# Mutating a minibinder against a DUF1524 domain-containing protein

This site on a DUF1524 domain-containing protein from Bacillota poses a mixed chemical problem. A strand offers backbone groups for hydrogen bonding, while hydrophobic side chains lie among polar and charged ones that are costly to bury without partners. All structures and outcomes here, including whether binding rises or falls, come from calculation and have not been checked by measurement.

Target sequence: MIKFHQDHMYPYSAFDHTKELKNLTLPNGETPNDKKIEEWKKKRNTLANLQLLEGGENQSKKDTSLEDWLVANKATVKYLPDEIDFKLENFDEFLEKRKKLMVNELVKILGATEDDEASEAETV

Starting binder sequence: QPPLATWDVTMRLPNGAILRARVRELRDGPPPRFDIEVRPEGEASDDAIHMFAYLALGEALEEIARQQ

The two are predicted to dock like this:
Amino acid sequence: MIKFHQDHMYPYSAFDHTKELKNLTLPNGETPNDKKIEEWKKKRNTLANLQLLEGGENQSKKDTSLEDWLVANKATVKYLPDEIDFKLENFDEFLEKRKKLMVNELVKILGATEDDEASEAETV
Amino acid sequence: QPPLATWDVTMRLPNGAILRARVRELRDGPPPRFDIEVRPEGEASDDAIHMFAYLALGEALEEIARQQ
């Protein structure tokens, strides 16, 4: 039996500070409006922003920013997107890139792209 | 204290191994947090076990969202 503890990549609480969020500049040059902030609050608890930490180790990162946490923990992170600045204003890009990495791994595990092994018809 | 919701999820891997997961919502709030336990039956890589844990959590999150 393997136990996992769920944690957030971008901290959950980072999206509670509405006034501070409205000071950000999005990649498109605009500032986040209330609708964008509510959208982020819905996205912060989706799989693409969650990680699973194995074991009974005391490894929760809680409110630590993703940038700071990666200094010591990069080698243990699953599905970490490349070529992205892990700042709050890039949250949508982070989620999209991480989702793609996770989907690619799922496809690999289910055998949908295993050509060399002559995929068995009983996959999935 | 009564437990919050739990979900049981099962997946069969291409090699015939069976992965079983239990997702437990914790009474730590907010945000709600989860424990996930995976019990593999047969040969399963660490990558497969880890991804299955994500899938099991995802089913629980989707069901919670649907109850809104």

The 68-residue binder pairs its third strand with the target's I2, F4 and Q6, and lays its helix alongside. Each step mutates the current lead, initially this starting design, and is compared with it.

## Step 1: Y54T

What happens when the helix's tyrosine becomes threonine?

Prediction: Computed binding is about unchanged, and the mutation is not kept. Y54 packs against the target's L50, Q51, L52, Y79 and M102, hydrogen bonding to R98 and the backbone of L50 and L52. Threonine reaches only target L47. A new salt bridge from binder R33 to target E57 may offset the loss.

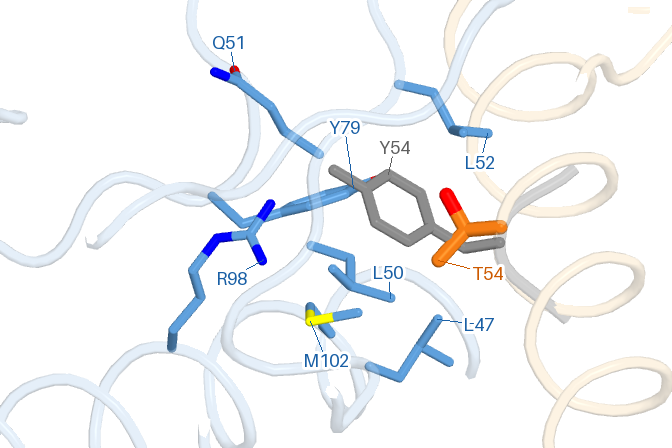
Y54T amid target L47, L50, L52 and R98, with the old side chain gray, the new one orange and target residues blue. Throughout, dashed lines are the polar contacts of just the one model drawn; some don't hold up in repeat predictions, and the text doesn't count them.

## Step 2: V38A

How does alanine fare in the pairing strand?

Prediction: It is predicted to be tolerated, without displacing the current lead. The backbone hydrogen bond to target I2 survives, but valine's packing on target F4 disappears, and binder P40 leaves I2. Strand pairing may suffice in this setting.

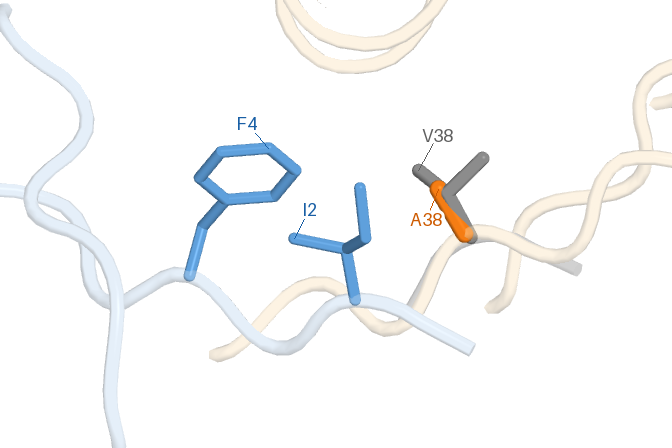
V38A beside target I2 and F4.

## Step 3: L57V

What does a shorter hydrophobic residue do in the helix?

Prediction: Computed binding holds roughly steady, so L57 stays. Leucine touches the target's L47 and L50, whereas valine touches L47 and L52. Exchanging one leucine neighbor for another plausibly buries a similar nonpolar surface.

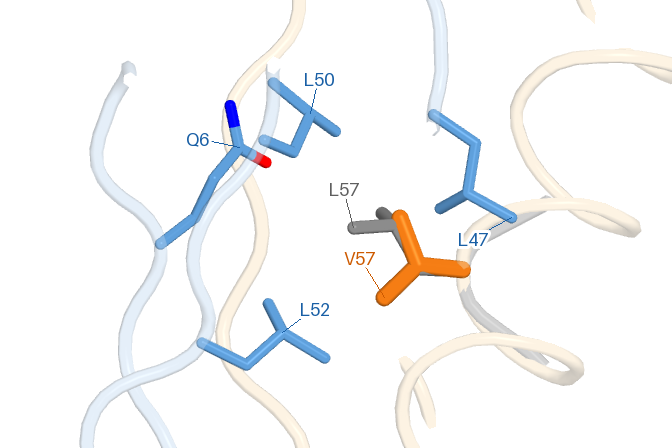
L57V near target L47, L50 and L52.

## Step 4: P14W

What follows from replacing a loop proline with tryptophan?

Prediction: The calculation is essentially indifferent, and P14 remains. Proline rests on target L110. Tryptophan instead lies against target A112 and T113, hydrogen bonding to the T113 backbone, while binder A48 loses target I109. Gains and losses appear to cancel.

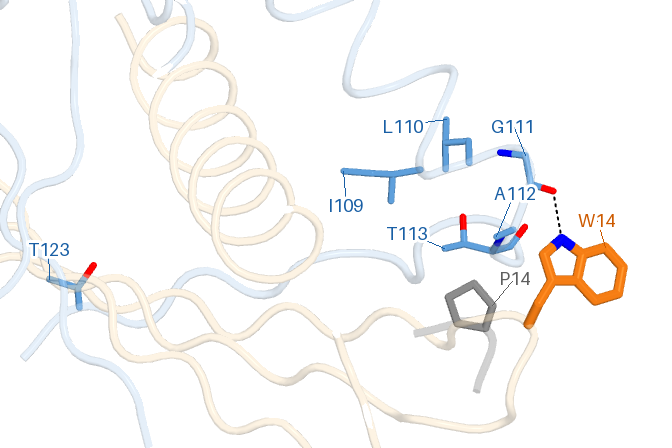
P14W near target L110, A112 and T113.

## Step 5: V38I/G58I

How do isoleucines in the strand and helix fare together?

Prediction: The pair is disfavored by the calculation and dropped. I38 keeps valine's contacts with target I2 and F4, and I58 packs on target L47, which glycine only grazes. These contacts do not explain the decline, and neither mutation can be singled out.

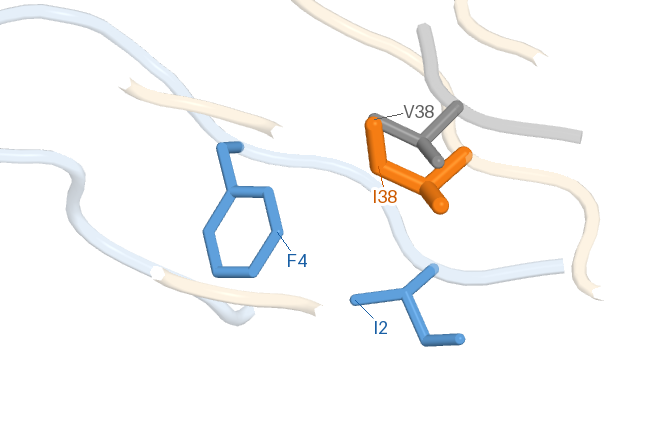
V38I beside target I2 and F4.

## Step 6: P31D/L61K

What do an acidic loop residue and a basic helix residue bring?

Prediction: Predicted binding is much the same, and neither is adopted. D31 lies against target Y12, as proline does. L61 only brushes the target's N45, L47 and L50, while lysine hydrogen bonds to the N45 backbone. Binder Y54 loses its bond to the target L52 backbone.

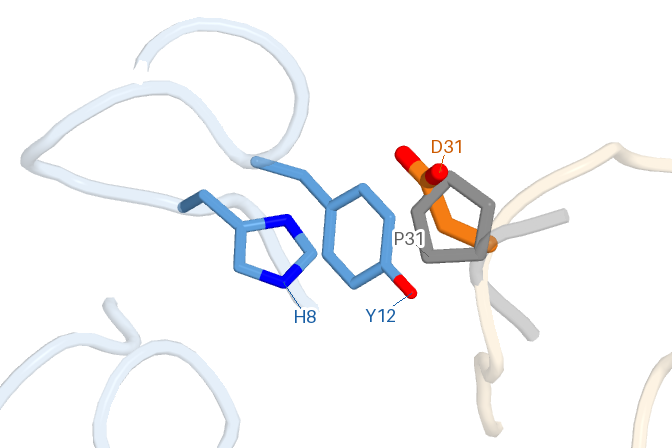
P31D beside target H8 and Y12.

## Step 7: F52A/L61K

What if that lysine comes with an alanine elsewhere in the helix?

Prediction: Computed binding goes up, making this the current lead. Binder position 52 has no lasting target contact before or after. K61 hydrogen bonds to the target N45 backbone and packs on L47, a plausible fit for a long chain with a polar tip. Binder D47 gains a hydrogen bond to target Y79. Neither mutation is tested alone, so the credit is shared.

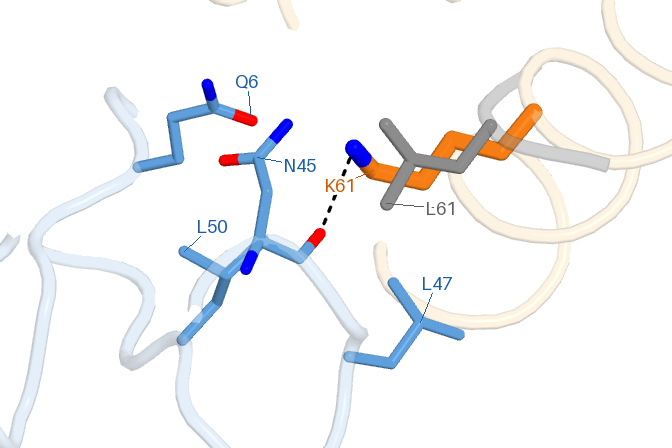
L61K among target Q6, N45, L47 and L50.

## Step 8: V38A

How does the strand alanine fare in this new background?

Prediction: Predicted binding is far weaker, and V38 stays. As in step 2, the backbone bond to target I2 persists while packing on F4 and binder P40's contact with I2 vanish. Binder D47 now also loses target Y79 and E105. The same local loss thus has very different outcomes, suggesting that this lead depends more on valine.

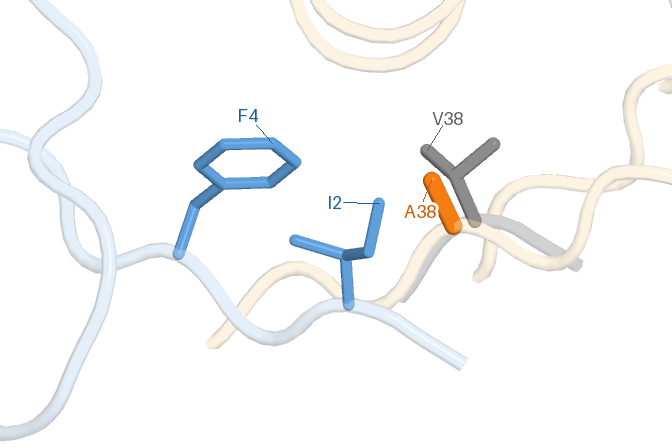
V38A next to target I2 and F4.

## Step 9: R39K/Y54W

What comes of lysine in the strand and tryptophan in the helix?

Prediction: Together they are computed to be unfavorable and are discarded. K39 loses arginine's packing on target M1. W54 spreads over the target's L47, L50, Q51, L52, Y79, R98 and M102 but lacks tyrosine's hydrogen bonds to R98 and the L50 backbone. Either loss could outweigh the broader packing.

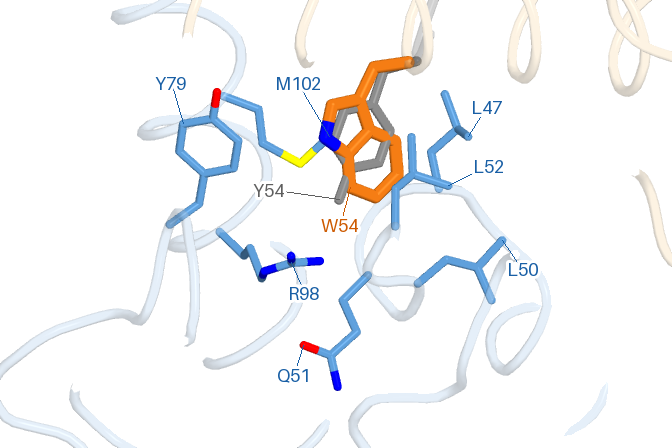
Y54W amid target L50, L52, Y79, R98 and M102.

## Step 10: W7Y/P31A

What results from tyrosine in the first strand and alanine in a loop?

Prediction: Computed binding goes down, so the current lead stands. Neither residue at binder position 7 holds a target contact. P31 packs against the target's H8 and Y12 rings, and alanine loses both. That is a plausible cause, although W7Y could affect the binder's fold.

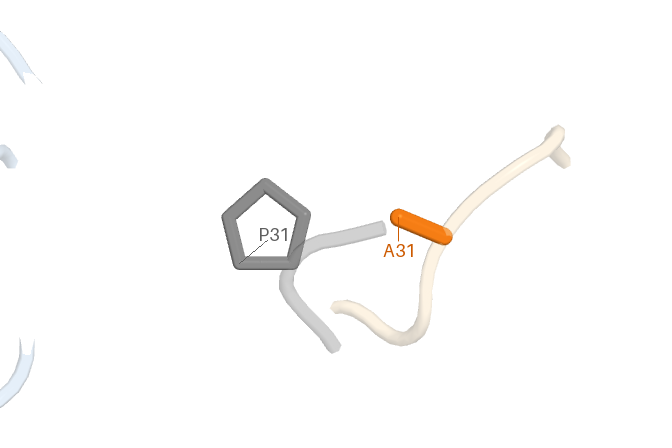
P31A, with the old binder overlaid on the new pose and no target residue near enough to draw.

## Step 11: F34Y/E37D

How do two conservative mutations in the pairing strand fare?

Prediction: They are predicted to be damaging and are left behind. Position 34 only skims the target with either ring. E37 lies against target M1 and K3, but the shorter aspartate retains only M1. Binder D46 also loses its salt bridge to target K78. Reduced reach may matter, though E37D is not isolated.

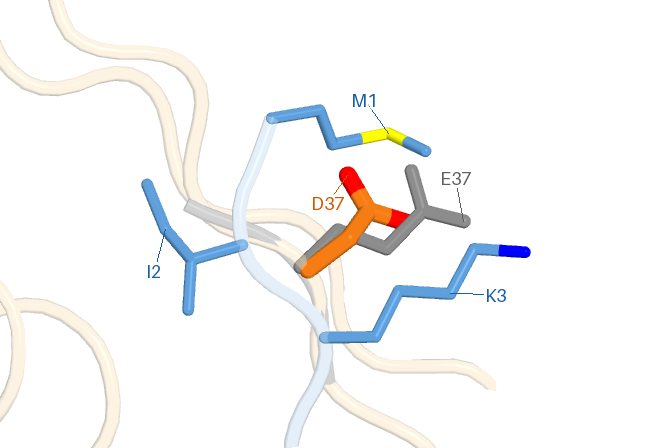
E37D near target M1, I2 and K3.

## Step 12: P14A/P31A

What if two loop prolines become alanines?

Prediction: Predicted binding is weaker, and both prolines are retained. Position 14 has only glancing contact with target I109 either way. A31 again gives up target H8 and Y12, pointing to lost packing, though greater loop flexibility could contribute.

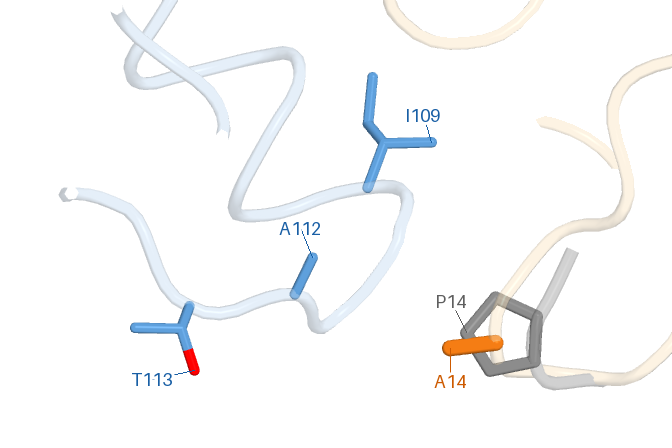
P14A near target I109, A112 and T113.

## Step 13: Q1S/P32A

What do serine at the N-terminus and alanine at loop position 32 do?

Prediction: The pair is favored by the calculation and becomes the current lead. Binder position 1 stays clear of the target, and A32 keeps proline's backbone hydrogen bond to target Q6. Binder H50 gains packing on target L52. The effect may be indirect and cannot be assigned to either mutation.

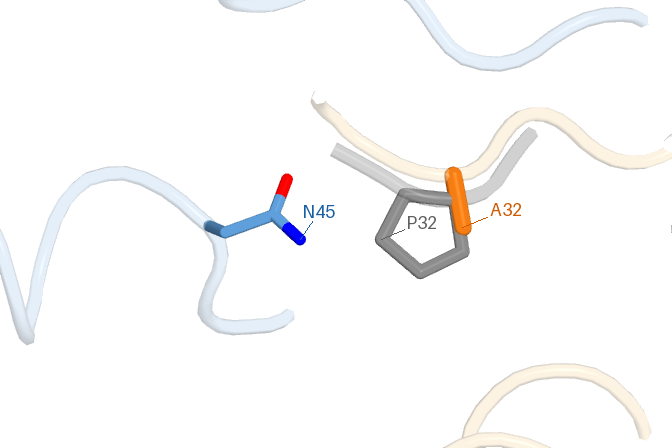
P32A near target N45.

## Step 14: Y54T

How does the helix threonine fare in the current lead?

Prediction: Computed binding goes down, and Y54 stays. Threonine keeps only target L47, giving up packing on L50, L52 and M102 and hydrogen bonds to R98 and the L50 backbone. Unlike in step 1, no new salt bridge appears, and the one from binder D46 to target K78 breaks, which may explain the difference.

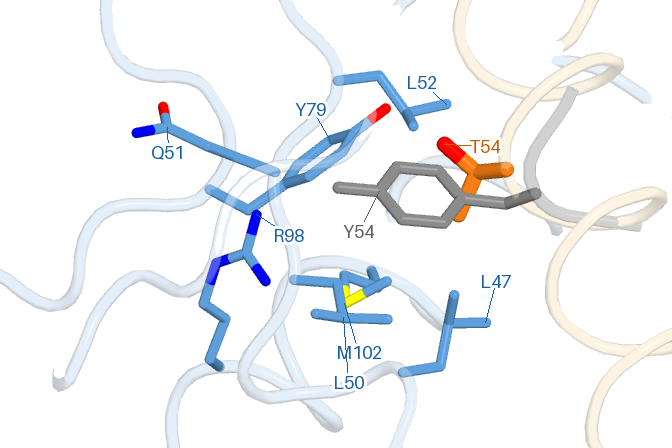
Y54T amid target L47, L50, L52, R98 and M102.

## Step 15: R33Q

What happens when the pairing strand's arginine becomes glutamine?

Prediction: This is predicted to be advantageous and is carried forward. Arginine merely grazes target Q6, and glutamine grazes target E57. Binder K61, however, gains hydrogen bonds to target Q6 and N45 and packing on L50. Removing a nearby positive charge may let that lysine settle.

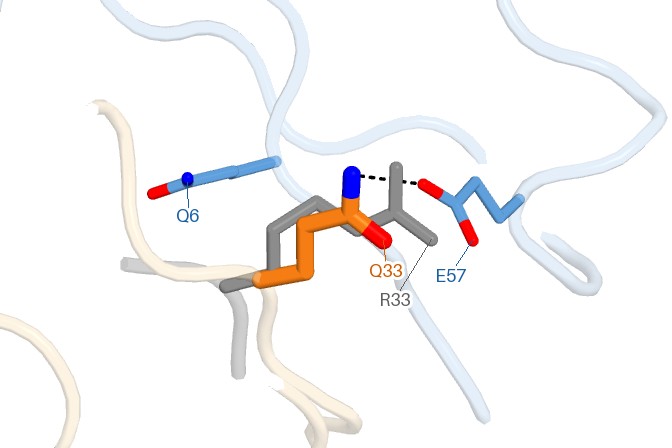
R33Q near target Q6 and E57.

## Step 16: R27E/P31A

What does a charge reversal in the second strand do alongside the loop alanine?

Prediction: The combination is computed to be unfavorable and is dropped. R27 forms a salt bridge with target E57, which glutamate cannot replace, and A31 again loses target H8 and Y12. Both losses could contribute.

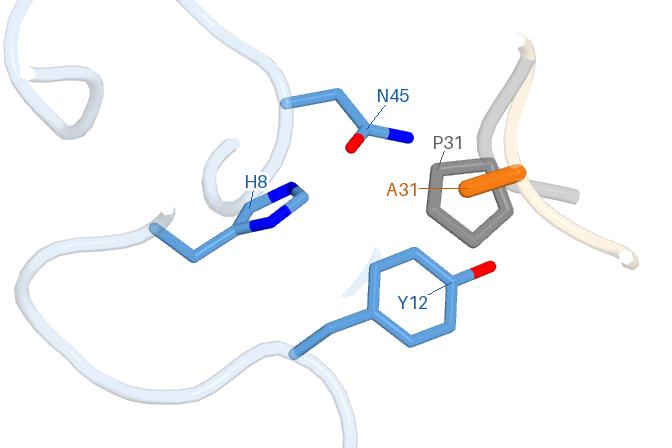
P31A near target H8, Y12 and N45.

## The resulting design

The best design comes from step 15 and carries Q1S/P32A/R33Q/F52A/L61K. Its predicted binding is far stronger than the starting design's, and its interface is modelled with confidence.

Final binder sequence: SPPLATWDVTMRLPNGAILRARVRELRDGPPAQFDIEVRPEGEASDDAIHMAAYLALGEAKEEIARQQ

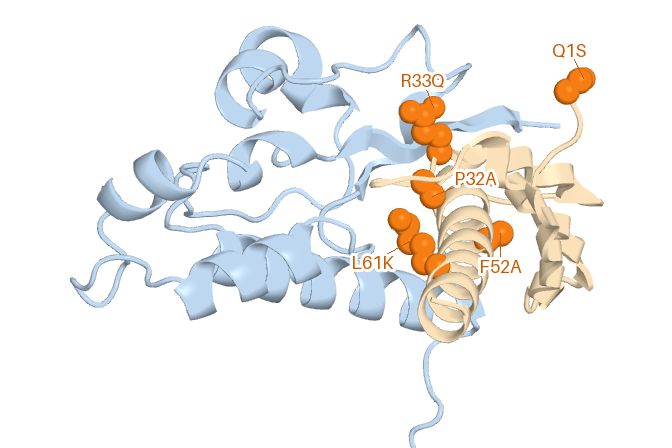
The whole final complex, with the target pale blue, the binder pale orange and side chains that differ from the start as orange spheres.

## What does this target want from a binder?

The predictions favor a strand that pairs through binder I36 and V38 with target F4 and I2, with valine packing on F4. In the helix, they favor tyrosine at 54, combining hydrophobic packing with hydrogen bonds to target R98 and the L50 backbone. Binder I49, H50 and M51 cover further nonpolar surface, though they are never varied. Leucine and valine both suit position 57.

Around this core, the predictions favor lysine at 61 reaching target Q6 and N45, with neutral glutamine at 33. The best design also keeps P31 against target H8 and Y12, R27 opposite target E57, and D46 and D47 opposite target K78.

The calculations argue against shrinking V38 or Y54, even though the starting design tolerates each change. Every combination containing P31A is disfavored, as are those that shorten E37, reverse the charge at 27, or add bulk at 38, 54 or 58, although individual blame remains uncertain.